Interviewer: The target is glutamate racemase from Bacillota: MDFSSKIGVFDSGLGGISVLHTIHDLMPKEDLIYFGDSLHNPYGTKSKEEITERCIEICDFFMAQDVKAIVIACNTATSACVNLLRDKYPIDIIGMEPALKVACEKGEHQKIAVWATNLTLKEKKFARLMERFEDEHTIYKIPCPKLVELVETEKLQNADLVYAALHEYLHQTQGEEIDSIVLGCTHFVFYKERLQDMLPSSIQLIDGNYGTAHHLKDILTHKNLLNDSTGTIEWHNTDADKINLSKRLLKQLEGTL

The starting minibinder is: MTNDERIKYVWKLLNELYKKKLSDKDIKEVDKLVIKFYKSKRSSDFKKVFIKFLKLAYKILKK

Modelled complex:
């Protein structure tokens, strides 16, 4: 591999397209491969061992493509196996930035709503982040399964379903005067514009996408591996029926930014 | 009044409403109207829907 090699980006399904978009926006001259594992979605119902096996298969695919770096655009997969994958593969493997840490470091004595999957909220990595910060901050854990479902089933255009789901989750911290909402799943970034329209300006939305993309850029810069290409995107999914949906989801994000 | 000021005021009223034990009927009315309010943010109806929400919230908060 060299500077002209592509970057591999993968997720358990379609949520990682929000990370792909952030990478493409930050580094428009890099050629990207997106791999969605939609036939094995959701990862939240799998054991750590099952998730790791899926990630190894996907990383093996990327190595055969001679990629220069791999991005795990999945909070669940990052938590489950990023260290094992870094030990196994000789290229840089970038996991999701922990958005809760970013939120906690913005100030003191904050009230923070963490929106995530049930699995993410129950993981040891999340528990360690809580131990670091919960003495100073009040942190509300809000599982948001409908927000994953609406992306994966192409329901984002149904305004009534979307706003009802967002209102349901906002309601769980209504009256708590929260300072920020952490978008702890890559799927939730698809709702960011609508949430900004629903929220008073005093409530910040925080995700891990920019930090992840910026960390990737830093690594490539230090290694002199930045490309000067046309910014192509090559699409792969274990469910071929999801390729056209993936392209539509990316187009939707480009229209909102 | 700016749209951000209207959103802040709706949130203030929602916080007050949440502190009350609302009937199922009142919950349904509040939910329906607040969703309509959010959907109207970028339309000419935003101020009109805001005023409707204020009237509903005031009615419930004053019994």
């Amino acid at each position: 591999m060299d500077f002209s090699s592509k970057i591999g980006v993968f997720d358990s399904g379609l949520g990682g397209i929000s990370v792909l978009h952030t990478i493409h926006d930050l580094m428009p001259k890099e050629d990207l491969i997106y791999f969605g594992d939609s036939l094995h979605n959701p990862y939240g119902t799998k054991s750590k061992e099952e998730i790791t096996e899926r990630c190894i298969e996907i990383c093996d695919f990327f190595m055969a493509q001679d990629v220069k770096a791999i991005v795990i655009a999945c909070n669940t997969a990052t938590s489950a196996c990023v260290n094992l994958l870094r030990d196994k593969y000789p290229i840089d493997i970038i996991g999701m930035e922990p958005a809760l840490k970013v939120a906690c470091e913005k100030g003191e004595h904050q009230k923070i709503a963490v929106w995530a999957t049930n699995l993410t909220l129950k993981e040891k990595k999340f528990a360690r982040l809580m131990e670091r910060f919960e003495d100073e901050h009040t942190i509300y854990k809000i599982p948001c399964p409908k927000l994953v479902e609406l992306v994966e089933t192409e329901k984002l255009q149904n305004a009534d379903l979307v706003y009802a789901a967002l209102h349901e989750y906002l309601h769980q911290t209504q009256g708590e005067e929260i300072d920020s909402i952490v978008l702890g799943c890559t799927h939730f970034v698809f709702y960011k514009e609508r949430l900004q329209d629903m929220l008073p300006s005093s409530i910040q939305l925080i995700d891990g996408n920019y930090g992840t993309a910026h960390h990737l850029k830093d690594i490539l810069t230090h290694k002199n591996l930045l490309n000067d290409s046309t910014g192509t995107i090559e699409w792969h999914n274990t469910d071929a029926d999801k390729i056209n949906l993936s392209k539509r989801l990316l187009k939707q994000l480009e229209g909102t930014l | 009044m700016t749209n951000d000021e209207r959103i802040k005021y709706v949130w203030k009223l929602l916080n007050e409403l949440y502190k009350k034990k609302l009937s199922d009927k009142d919950i349904k009315e509040v939910d329906k109207l607040v969703i309509k309010f959010y959907k109207s943010k970028r339309s000419s109806d935003f101020k009109k829907v805001f005023i409707k929400f204020l009237k509903l919230a005031y009615k419930i908060l004053k019994k």

Every structure and outcome discussed here is a computational prediction, not an assay result.

Does Val34Gly+Ile35Phe, in the binder's second helix, tend to improve or spoil binding?

Designer: It is predicted to spoil it badly. Glycine gives up valine's contact with target His167, while phenylalanine keeps target Tyr163 but trades Ala164 and His167 for Asp160. Glycine may also loosen the helix, though either substitution could be responsible.

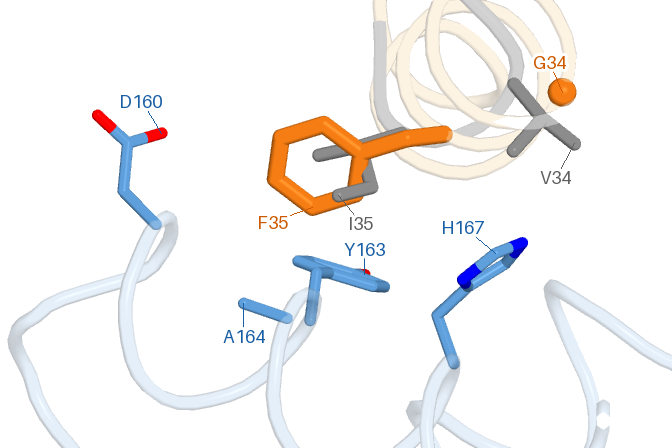
Val34Gly+Ile35Phe, with old side chains gray, new ones orange, and target Asp160, Tyr163, Ala164 and His167 blue. Each close-up shows one of several predicted models, with close polar atoms joined by dashes; a bond that most other predictions lack is treated as absent in the text.

Interviewer: With Tyr38Phe in the same helix, would you call the binder stronger or weaker?

Designer: Weaker, in the prediction. Both rings lie against target Tyr163 and Met198, so local contacts don't explain why the hydroxyl matters. Elsewhere, binder Trp11 and Leu14 lose some packing.

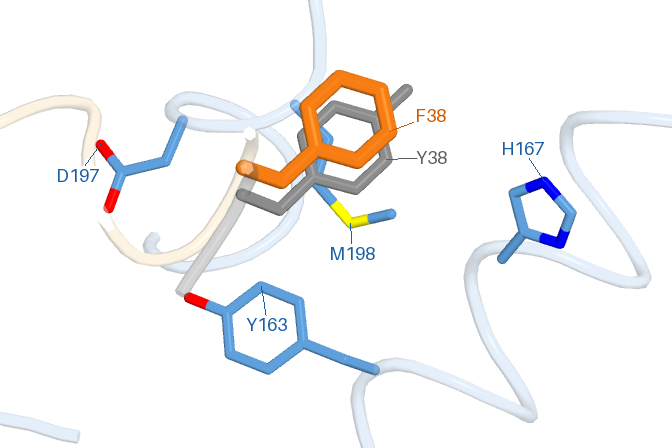
Tyr38Phe beside target Tyr163, His167 and Met198.

Interviewer: Is Lys41Val, at that helix's end, likely to make the binder stickier?

Designer: Yes, it is predicted to be stickier, and it becomes the current lead. Valine still rests against target Asp197 but loses lysine's salt bridge to it. Perhaps a compact side chain is enough because binder Arg42 already pairs with that aspartate.

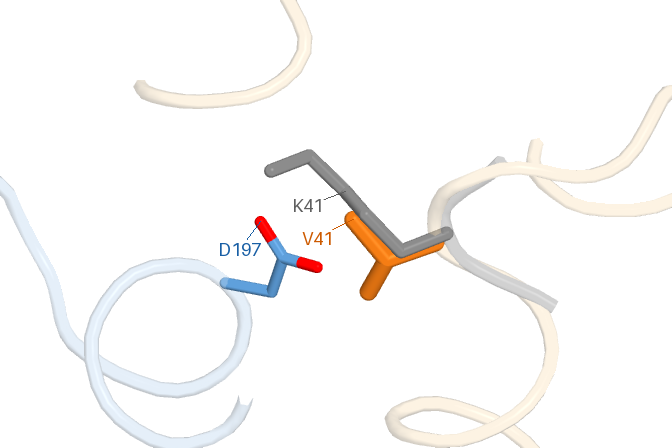
Lys41Val beside target Asp197.

Interviewer: Does nearby Lys39Ala improve or spoil binding?

Designer: It spoils predicted binding. Alanine still touches target Tyr163 but cannot form the salt bridge to Asp160, suggesting that this charge is useful.

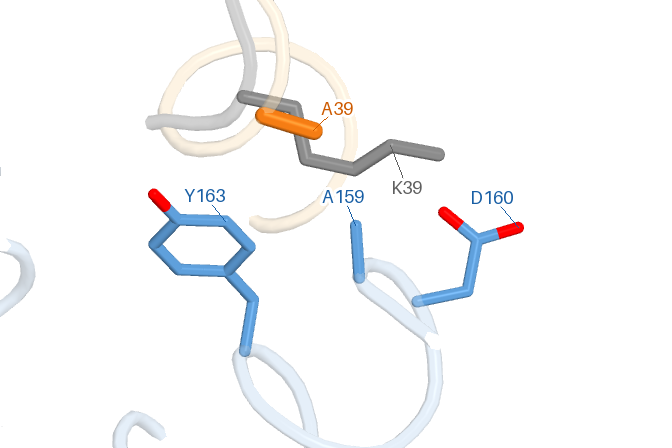
Lys39Ala beside target Ala159, Asp160 and Tyr163.

Interviewer: Would Trp11Tyr, in the first helix, give a stronger or weaker binder?

Designer: Neither; computed binding is comparable, so tryptophan stays. Tyrosine keeps contact with target Leu199, Pro200 and Ile203, losing Leu170 and a hydrogen bond to the Met198 backbone. A new hydrogen bond from binder Tyr38 to target His167 may compensate.

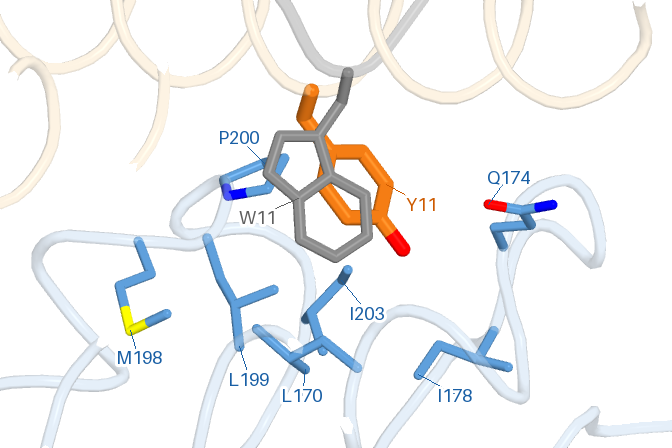
Trp11Tyr among target Leu170, Met198, Leu199, Pro200 and Ile203.

Interviewer: Is Ile27Gln+Tyr38Trp, in the second helix, likely to make it stickier?

Designer: Yes, the prediction is stickier, and both substitutions join Val41 in the current lead. Tryptophan keeps the packing against target Tyr163 and Met198 and adds a hydrogen bond to His167. Binder Trp11 also shifts toward target His167, away from Leu199 and Pro200. Binder position 27 makes no lasting target contact before or after, but its contribution can't be separated from tryptophan's.

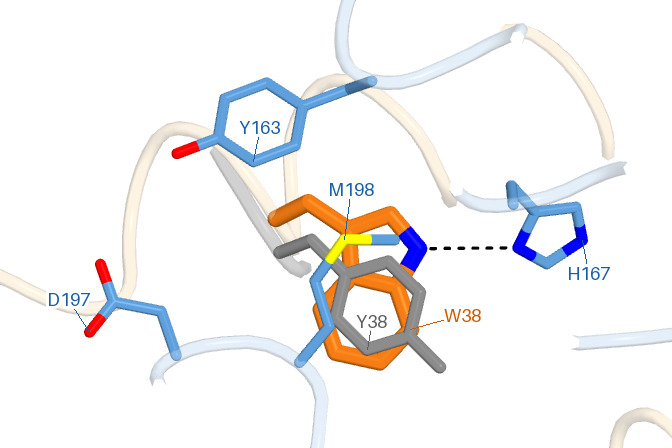
Tyr38Trp beside target Tyr163, His167 and Met198.

Interviewer: Does Asn15Phe+Tyr18Phe, in the first helix, tend to help or hurt?

Designer: It hurts modelled binding greatly. Binder position 15 still touches target Gln174, and position 18 still touches target His171, but the tyrosine's hydrogen bond to His167 disappears. That loss could matter, as could placing a greasy ring beside a polar glutamine.

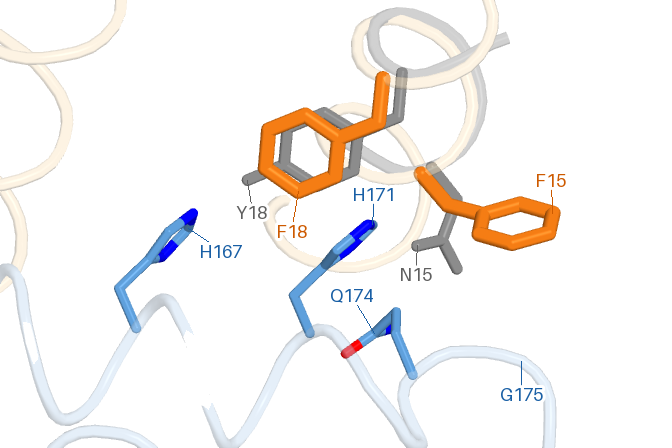
Asn15Phe+Tyr18Phe beside target His167, His171 and Gln174.

Interviewer: Would you expect a stronger or weaker binder from Trp11Gln+Arg42Asn?

Designer: Far weaker, by prediction, with no reliable bound arrangement to inspect. In the current lead, Trp11 lies against target His167, Leu170 and Gln174, while the binder's loop residue Arg42 forms salt bridges with target Glu193 and Asp197. Smaller, neutral amides plausibly remove two anchors at once.

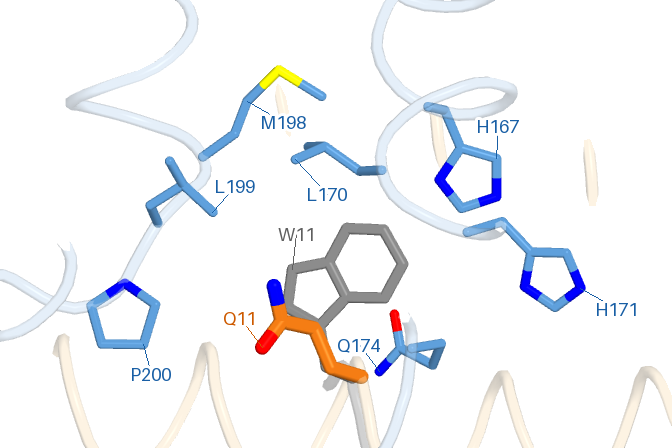
Trp11Gln among target His167, Leu170, Gln174 and Met198.

Interviewer: Is Asp4Gln, early in the first helix, likely to add stickiness?

Designer: No, it is computed to be less sticky. Glutamine keeps the contacts with target Pro200 and the Ser201 backbone, but exchanges a hydrogen bond to the serine's side chain for one to the Leu199 backbone. The shorter, charged aspartate may suit this target loop better.

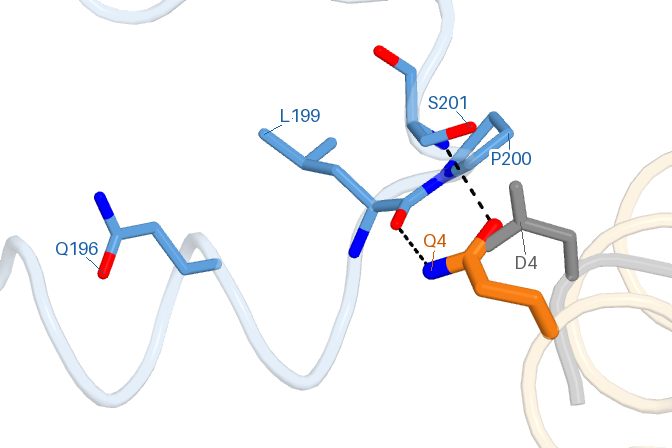
Asp4Gln beside target Leu199, Pro200 and Ser201.

Interviewer: Does Trp11Ser improve or spoil binding?

Designer: It spoils it severely in the prediction. Serine holds no persistent target contact, giving up tryptophan's packing and its hydrogen bond to the backbone of target Met198. Since tyrosine is tolerated in an earlier lead, I infer that this spot needs a large ring.

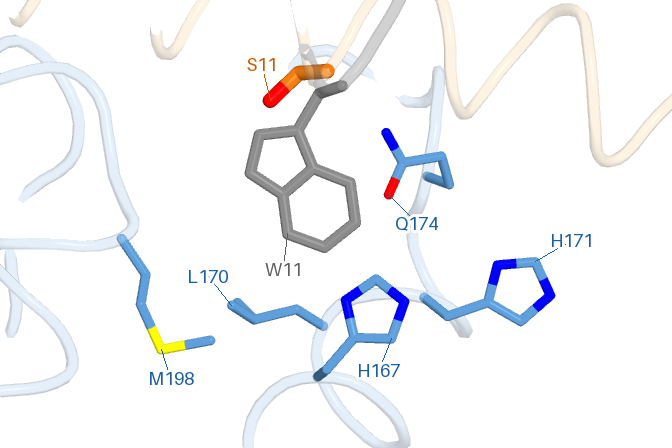
Trp11Ser among target His167, Leu170, Gln174 and Met198.

Interviewer: With Tyr18Val+Trp38Tyr, is the result stronger or weaker?

Designer: Neither; predicted binding is about the same, and the current lead stands. Both positions lose their hydrogen bonds to target His167. Valine touches target Gln174 instead of His171, and tyrosine keeps target Tyr163 and Met198. Those bonds therefore seem replaceable, perhaps helped by a new one between binder Lys8 and target Ser201.

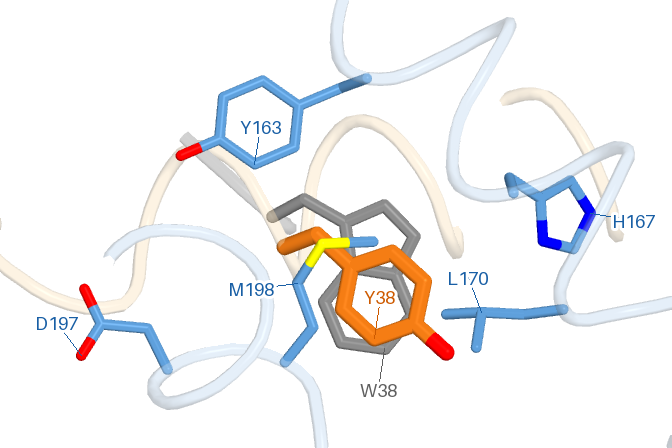
Trp38Tyr beside target Tyr163, His167 and Met198.

Interviewer: Is Trp11Phe+Ile35Lys likely to be stickier?

Designer: No, it is expected to be far less sticky, and its placement on the target is uncertain. Phenylalanine lacks tryptophan's hydrogen bond donor, and lysine puts a charge where isoleucine nestles against target Asp160, Tyr163 and Ala164. Either could do the damage.

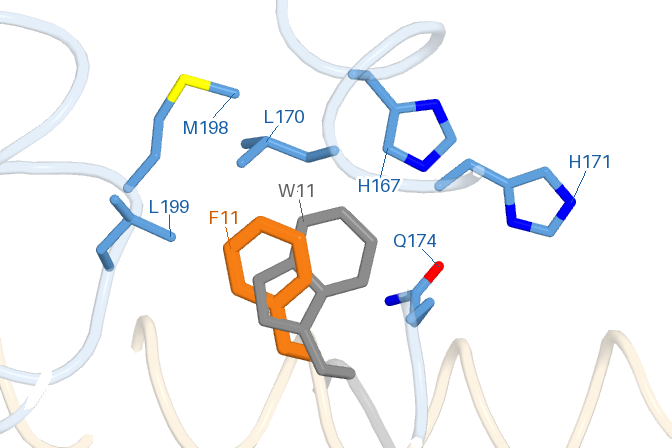
Trp11Phe among target His167, Leu170 and Met198.

Interviewer: Does Lys8Ile+Tyr18Phe tend to improve binding or spoil it?

Designer: It sharply spoils computed binding. Isoleucine touches target Pro200 as lysine does, and phenylalanine keeps target His171 but loses the His167 hydrogen bond. Both variants containing Tyr18Phe fare badly, yet neither isolates it, and the valine variant loses that bond without net harm. The contacts leave this partly unexplained.

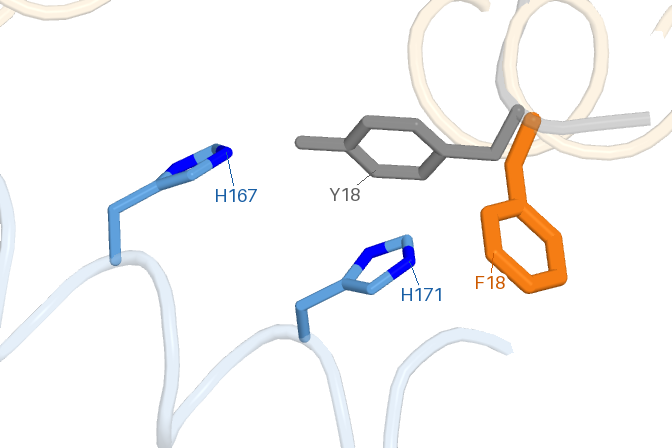
Tyr18Phe beside target His167 and His171.

Interviewer: Would Lys39Leu make a stronger or weaker binder?

Designer: Much weaker, as modelled. Leucine preserves packing against target Ala159 and Tyr163 but loses the Asp160 salt bridge. Together with the alanine result, this suggests that nonpolar contact cannot replace the positive charge.

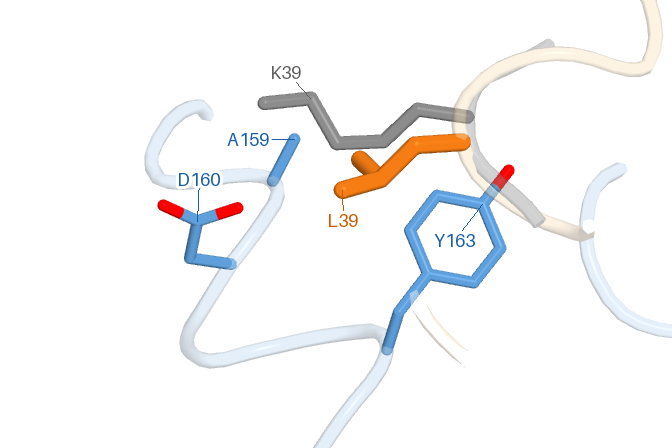
Lys39Leu beside target Ala159, Asp160 and Tyr163.

Interviewer: Is Ile7Phe+Leu14Ala, in the first helix, likely to make it stickier?

Designer: No, far less sticky by prediction, and no trustworthy complex emerges. In the current lead, Ile7 sits against target Leu199 and binder Leu14 only grazes target His167. The ring might crowd the interface, or alanine might weaken the binder's own packing.

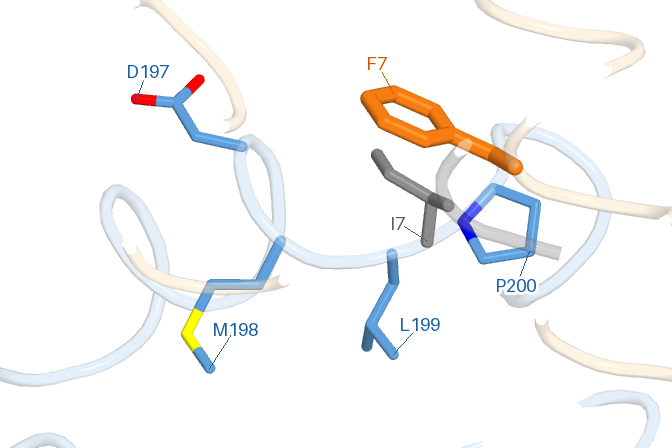
Ile7Phe beside target Asp197, Met198, Leu199 and Pro200.

Interviewer: Does Leu14Met improve or spoil binding?

Designer: It is predicted to spoil it. Methionine brushes target Gln174 instead of His167. Meanwhile binder Asp4 loses packing against target Pro200 and Ser201, and binder Trp11 changes partners, so the effect may be indirect.

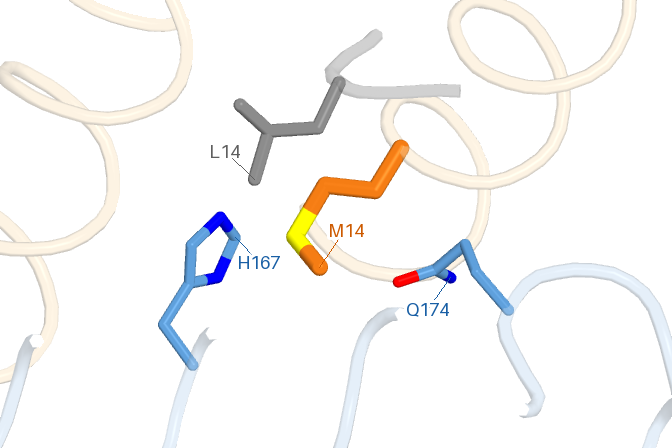
Leu14Met beside target His167 and Gln174.

Interviewer: Which design comes out best overall?

Designer: The one carrying Ile27Gln+Tyr38Trp+Lys41Val, with a confidently modelled interface and far better predicted binding than the start: MTNDERIKYVWKLLNELYKKKLSDKDQKEVDKLVIKFWKSVRSSDFKKVFIKFLKLAYKILKK

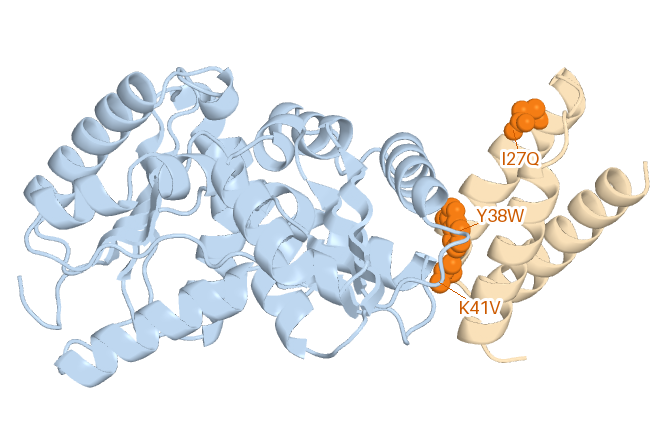
The final complex, with the target pale blue, the binder pale orange, and side chains that differ from the start as orange spheres.

Interviewer: What does this target want from a binder?

Designer: The predictions favor large rings with a hydrogen bond donor at binder positions 11 and 38: tryptophan, or in some settings tyrosine, against the target surface around Tyr163, His167, Leu170 and Met198. Around them, they favor binder Lys39 paired with target Asp160, binder Asp4 bonding to target Ser201, and valine over lysine at binder position 41.

Leucine beats methionine at binder position 14. Keeping the binder's aliphatic Ile7, Val34 and Ile35, polar Asn15 and Tyr18, and charged Lys8 and Arg42 looks prudent, though that evidence comes only from paired substitutions. The predictions argue against a tiny side chain at 11, phenylalanine at 38, glutamine at 4 and a nonpolar residue at 39.